# Side-chain recognition in a minibinder for a CpXC domain-containing protein

The target was a CpXC domain-containing protein from unclassified Candidatus Riflebacteria.

Target sequence: MSEEHLACSLCSKIPDMLKVELLHSEERLPVEVDKLRCIGGPGNYSSPQIRVCPECGDYFNFIHEHDSEAGMGEGYTDEIISRINPDRVLASLDKARQDTVSGLEYWKKSLSEGYCVEHAKEAIASEQAELASILSEIDRLSEQKK

Starting binder: GRNLTKEETIRELHNLAAYFYGANRFYRRQVRQGPRENRVASSIDAMTAKALFLLVEAAIDELKK

Here is the predicted structure of the unmutated complex.
């Protein structure tokens, strides 16, 4: 067998790595990418979003980034899906955790200083939910090492 | 009317920065969870909000010099 994921109905349809450009190409990522569960992160080049297959548990990086200064007119919009090496999953989750904590610190400071209070309260709740999701995945992977 | 004091200007800029920071996060979530056909528009809005956030933060830094 050349691919270990042939039994998974979702992962068998998702290549290990695929980059498409949405404004100047008709190529699109497989629709199965949309069926992966999203775990925290904003999903750009510097902070990719982590997704997990609900069937087999494989992890992926997802990137969607628009560059308005490239190309003519509307720029370029990249979408990238890439399977995460199992050895790198915890590092990827920890990066996402750090990014989420930074967002929480920003909004907590905004709240304590009286800036954008209603938005800060909503943002804190949202960032806390993202953080809980990330921590849950870290804990789940720690259980797998038993 | 009256011109804003330096302190009042910085406060308004902080409110504006927080607004753009939150808008950036909101549109990034729309890219993650929205329909595929809306992803480009949401990504453009996220980048615009990030650029405006950085501009406002730079203005605050300059006023505090």
């Amino acid at each position: 067998m050349s691919e270990e994921h042939l039994a998974c109905s979702l992962c068998s349809k998702i290549p290990d790595m695929l980059k498409v450009e949405l404004l100047h190409s008709e190529e699109r990522l497989p629709v199965e990418v949309d069926k992966l569960r999203c775990i925290g992160g904003p999903g750009n080049y510097s902070s990719p979003q982590i997704r997990v297959c609900p069937e087999c548990g494989d992890y992926f990086n997802f990137i969607h980034e628009h560059d308005s200064e490239a190309g003519m007119g509307e720029g370029y919009t990249d979408e990238i899906i890439s399977r995460i090496n199992p050895d790198r999953v915890l590092a990827s989750l920890d990066k996402a955790r750090q990014d989420t904590v930074s967002g929480l610190e920003y909004w907590k400071k905004s709240l304590s200083e009286g800036y954008c209070v209603e938005h800060a309260k909503e943002a804190i709740a949202s960032e806390q939910a993202e953080l809980a999701s990330i921590l849950s995945e870290i804990d789940r992977l720690s259980e797998q090492k038993k | 009317g009256r011109n804003l004091t330096k302190e009042e200007t910085i406060r308004e800029l902080h409110n504006l920065a927080a607004y753009f920071y939150g808008a950036n996060r909101f549109y990034r979530r729309q890219v993650r969870q929205g329909p595929r056909e809306n992803r480009v528009a949401s990504s453009i809005d996220a980048m615009t909000a990030k650029a405006l956030f950085l501009l406002v933060e730079a203005a605050i830094d300059e006023l505090k010099k």

All structures and outcomes here were computed, and no affinity was measured.

## The faces of the two binder helices

The first variant, R28D+R29V+V40I, was predicted to bind worse than its parent, the starting binder. It traded arginines on the binder's first helix for an acid and a valine, and enlarged a hydrophobic residue on the second. Neither design had a reliable placement on the target, so contacts could not explain the difference.

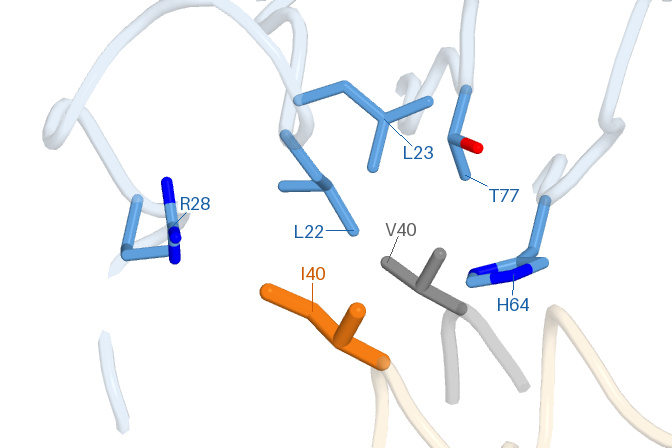
The V40I swap with target L22, L23 and T77, showing the old side chain in gray, the new one in orange and target residues in blue. Only one of the repeated predictions is pictured each time, with dashes for its possible hydrogen bonds; a bond that most other predictions lack is treated as absent in the text.

M47Q left predicted binding essentially unchanged. A polar amide replaced methionine on the second helix, but the binding mode stayed uncertain and the parent was kept.

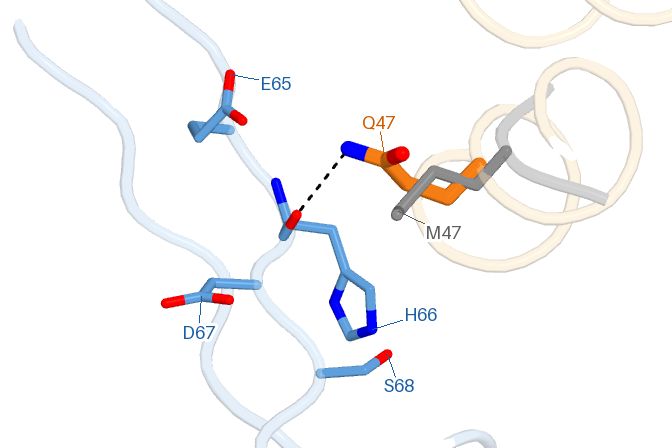
M47Q with target E65, H66, D67 and S68.

With H14W+R29H+R36F, the modelled interface deteriorated. These swaps added aromatic bulk to both helices and removed positive charge, without defining where the binder sat.

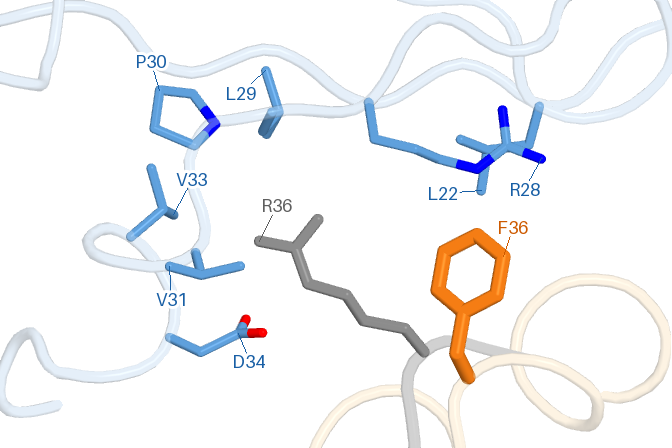
R36F with target L29, P30, V31 and D34.

The predicted effect of R25P+R28A+R29Q was negative. It stripped a cluster of arginines from the first helix and introduced a proline, which can strain helical backbone. No dependable contacts were available to separate these possible costs.

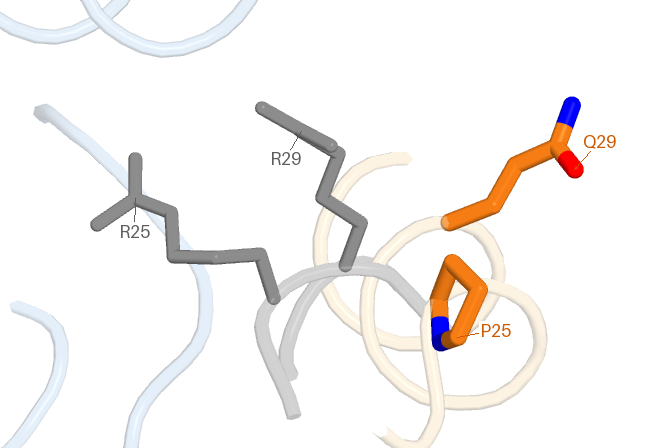
R25P and R29Q, with the old binder laid onto the new pose and no target residue near enough to draw.

N15D+R25K+R39F made little difference to predicted binding and was not adopted. It added an acid and conserved a positive charge on the first helix, and put a ring in place of arginine on the second. The placement remained unresolved.

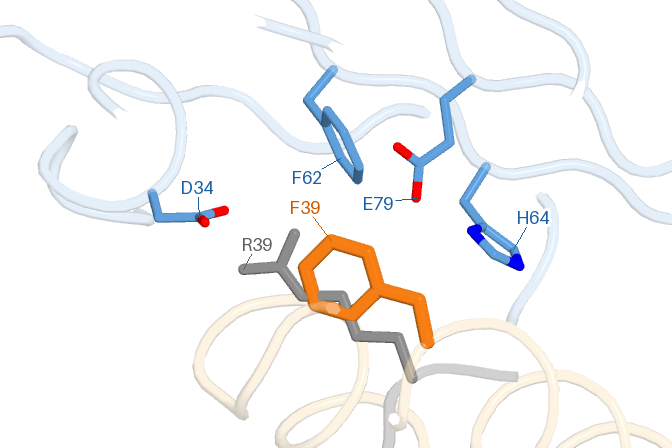
R39F with target D34, F62, H64 and E79.

A18L alone made the binder less likely to bind, by the model. Leucine needs more room than alanine, but without a trustworthy complex, crowding on the first helix was only a conjecture.

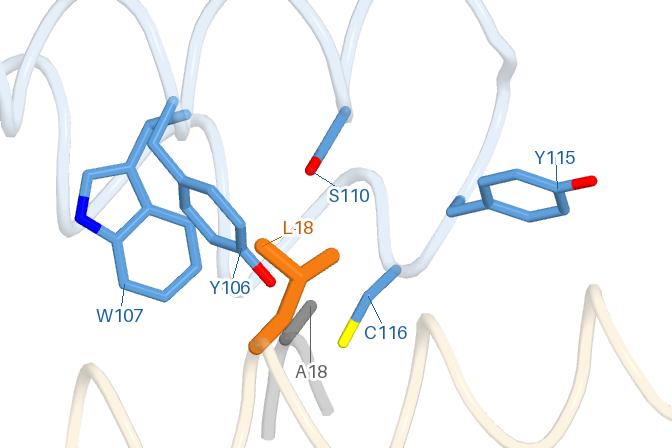
A18L with target Y106, W107, Y115 and C116.

Predicted binding was also weaker for A18L+V40T+S43A. The same leucine came with a hydroxyl gained at position 40 and one lost at 43, both on the second helix, and the binder again found no settled position.

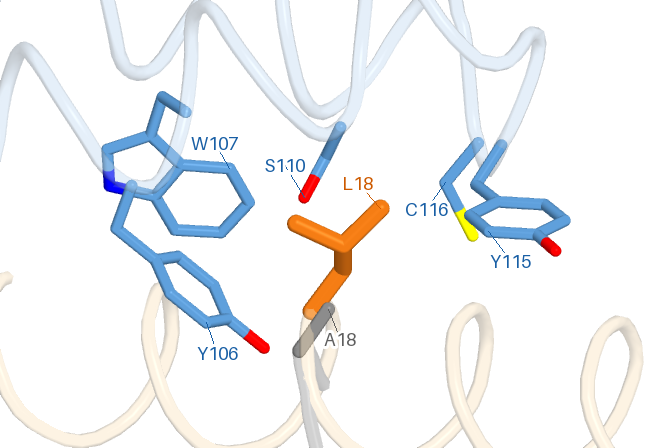
A18L in the combined variant, with target Y106, S110 and C116.

Y21E had a negative predicted effect. Replacing a broad aromatic ring on the first helix with a carboxylate may have removed useful packing surface, though no reliable contacts supported that reading.

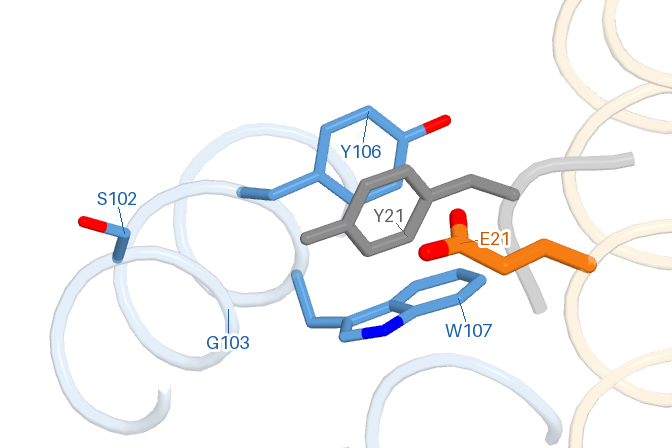
Y21E with target S102, G103, Y106 and W107.

A17L+Y21M+R39E was predicted to bind worse. It enlarged an alanine, removed the same ring and reversed a charge on the second helix. With the complex still undefined, no single swap could be blamed.

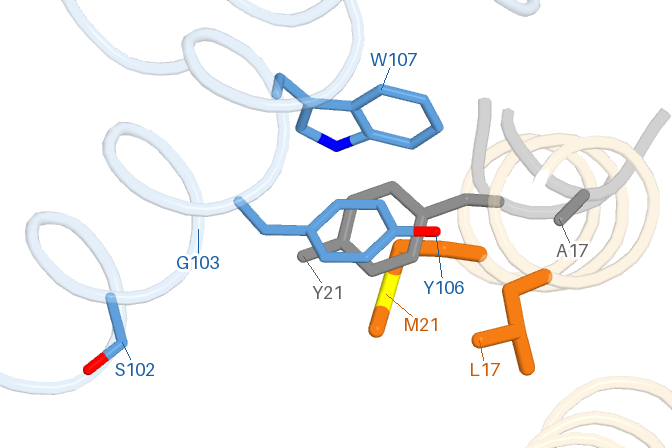
Y21M and A17L with target G103, Y106 and W107.

With R11D, the modelled interface improved greatly, and this variant became the parent. The binder now had a well-defined placement, in which D11, early in the first helix, hydrogen-bonded to target Y115 and packed against it. A short carboxylate can accept a hydrogen bond from tyrosine and may have suited this loop better than a long cation, although that contact alone hardly explained so large a change.

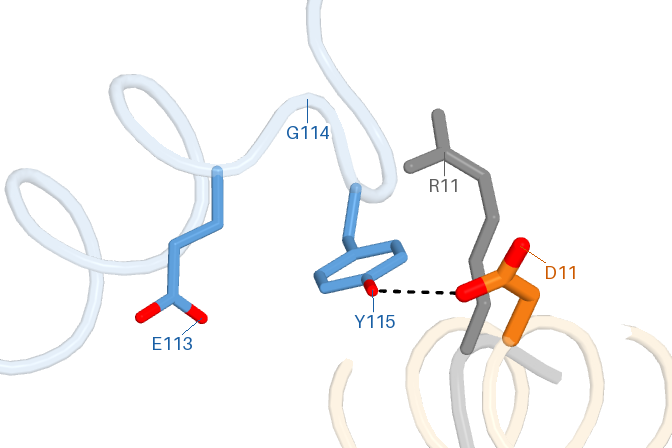
R11D with target E113, G114 and Y115.

## The target's loops, strands and Y106 helix

R28E+M47I+F53L made predicted binding much weaker, and the defined placement was lost. In the parent, binder R28 had packed against target P42 and hydrogen-bonded to the backbone of P42, G43 and H64. Binder M47 had rested on target H66 and S68, and binder F53 on target Y106. Glutamate cannot donate hydrogen bonds to backbone carbonyls as arginine does, a plausible cost, but both packing residues changed too.

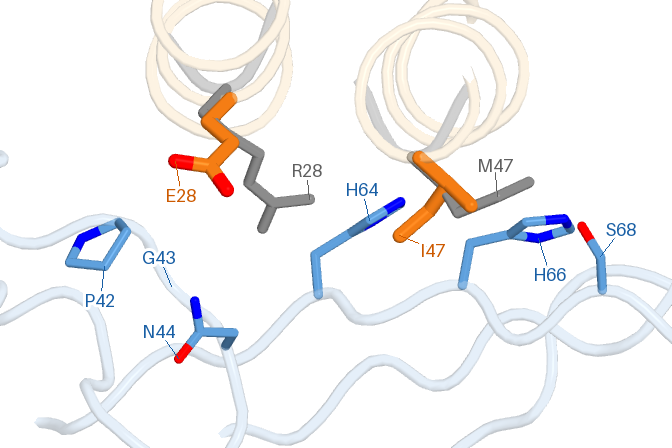
R28E and M47I with target P42, G43, H64, H66 and S68.

A18L+R36L+R39H was far less likely to bind, by the model, and also lacked a reliable placement. Binder A18 had fitted against target Y106 and C116. Binder R36 and R39 had both formed salt bridges with target D34, while R39 also paired with target E79 and packed on F62 and H64. Leucine at 18 may have crowded its site, while the other swaps withdrew positive charge from an acidic patch.

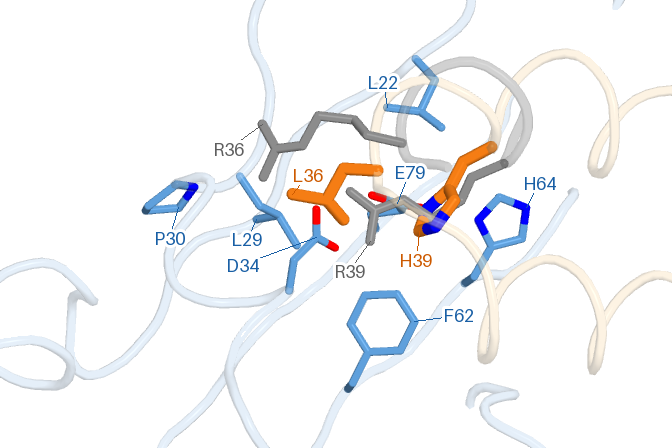
R36L and R39H with target D34, F62, H64 and E79.

The predicted effect of A18P+M47L+A51K was positive, and all three swaps were carried forward. Binder P18 kept alanine's packing on target Y106 and C116 and reached W107, though the backbone hydrogen bond to Y106 disappeared. On the second helix, L47 only grazed target H66 and S68, while K51 hydrogen-bonded to S68 where alanine had made no lasting contact. Binder D11 stopped packing on target Y115. Proline's compact ring and lysine's reach may each have helped, but neither was tested alone.

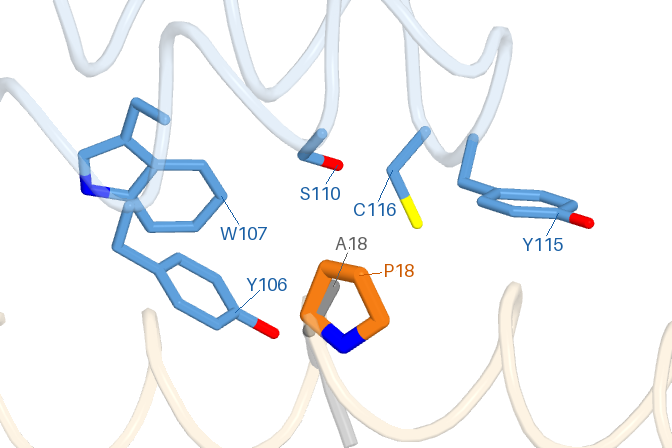
A18P with target Y106, W107 and C116.

R36E was predicted to bind worse than this new parent. The arginine had paired with target D34, packed on V31 and hydrogen-bonded to the backbone of L29 and P30. Glutamate instead formed a salt bridge with target R28. Elsewhere, binder P18, R28 and R39 lost packing on target W107, P42 and F62, respectively. An acid near D34 may have shifted the binder at a cost that the new ion pair did not repay.

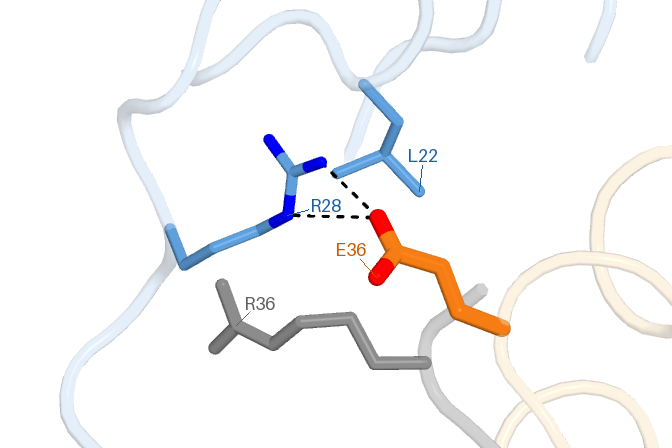
R36E with target L22 and R28, the old binder laid onto the new pose.

With G22K+R28K+L47M, the modelled interface deteriorated sharply and no dependable placement remained. Binder G22 had lightly touched target W107 and H119, so lysine may not have fitted there. Lysine at 28 kept the charge but lacked the flat guanidinium of the arginine that had packed on target P42. Methionine at 47, present in an earlier well-placed parent, seemed the least likely cause.

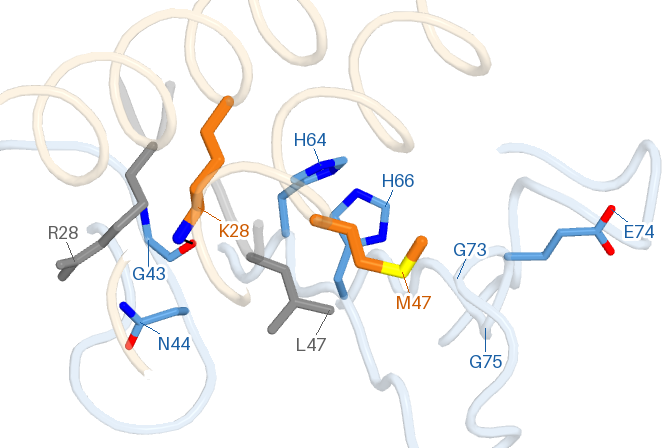
R28K and L47M with target G43, N44, H64 and H66.

Predicted binding was stronger for V31L+R36P+F53W, which became the parent. Binder L31 packed on target H64, as valine had. P36, near the start of the second helix, gave up arginine's contacts and packed on target R28. W53 kept the packing on target Y106 and added a hydrogen bond, which an indole can make and a phenyl ring cannot.

Binder R29 also gained a hydrogen bond to target S126, while binder P18 lost target W107 and binder R32 lost contacts with target Q49 and R51. The credit could not be divided, but the salt bridge from position 36 was evidently dispensable in this combination.

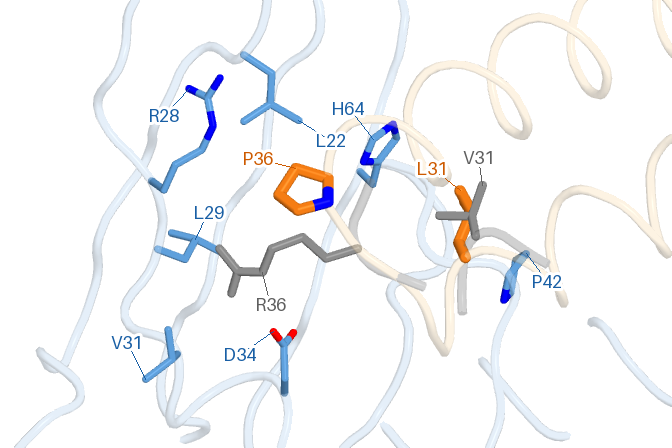
R36P and V31L with target R28, D34 and H64.

## Around target H64 and L22

S43H had a strongly negative predicted effect. Binder S43 had hydrogen-bonded to target H64, whereas histidine packed on E65 and H66 instead. Binder R28 and R39 also lost hydrogen bonds to H64, and binder P36 left target R28. The larger ring probably pushed the binder off a closely fitted polar network.

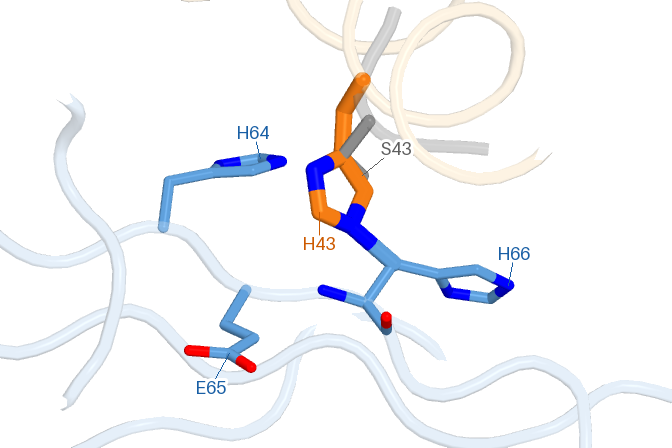
S43H with target H64, E65 and H66.

A17G+R25Q+V40L was predicted to bind much worse. Binder position 17 only brushed target Y106 before and after, although glycine can destabilize a helix. Q25 hydrogen-bonded to target W107 and E127 but lost arginine's salt bridges with D99 and E127. L40 kept valine's packing on target L23 and T77 but lost L22.

Binder Y21 also left target G103, P36 moved from target R28 to D34, and binder P18 and R32 regained target W107 and Q49. The lost charge pairing was a plausible cause, though it was not isolated.

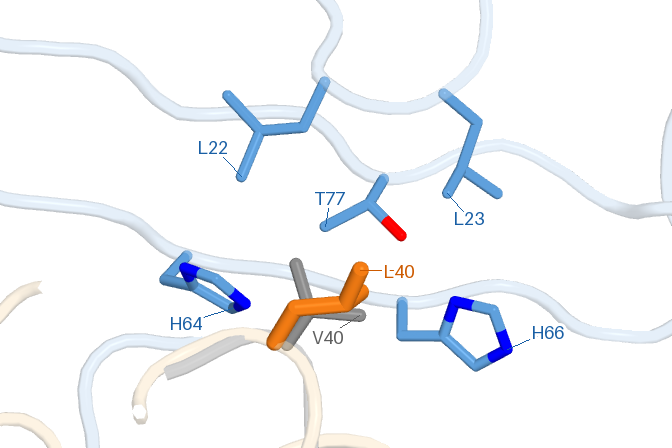
V40L with target L22, L23 and T77.

## What the target asks of a binder

The best design combined R11D+A18P+V31L+R36P+M47L+A51K+F53W. It had a confidently modelled interface and was predicted to bind far better than the starting binder.

Final binder: GRNLTKEETIDELHNLAPYFYGANRFYRRQLRQGPPENRVASSIDALTAKKLWLLVEAAIDELKK

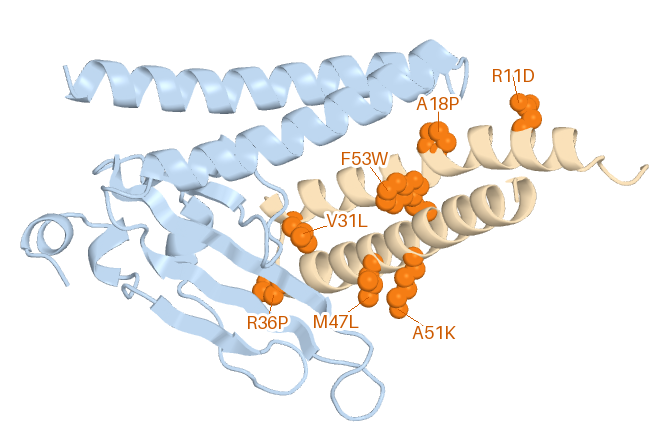
The final complex, with the target in pale blue, the binder in pale orange and side chains that differ from the start as orange spheres.

The predictions favored aspartate at binder position 11, facing target Y115, with binder H14 and N15 packing on the same ring. Nearby, they favored a compact residue at 18 against target C116, and aromatics at 19, 21 and 53: Y19 against target C116 and H119, Y21 against G103, Y106 and W107, and W53 against Y106.

Binder arginines carried much of the polar interface. R25 paired with target D99 and E127, R29 with E127 and E130, R32 with E130, and R39 with D34 and E79, while R28 bound the backbone of P42, G43 and H64. Around these, the favored design placed a small hydroxyl at 43 and leucine at 31 against target H64, and valine at 40 against L22, L23 and T77. Binder P36 met target R28, I44 met target H66, and K51 met target S68.

Single swaps argued against leucine at 18, glutamate at 21 or 36, and histidine at 43. The predictions also discouraged replacing the arginines at 25, 28 and 39 or enlarging G22, though that evidence came only from combined swaps.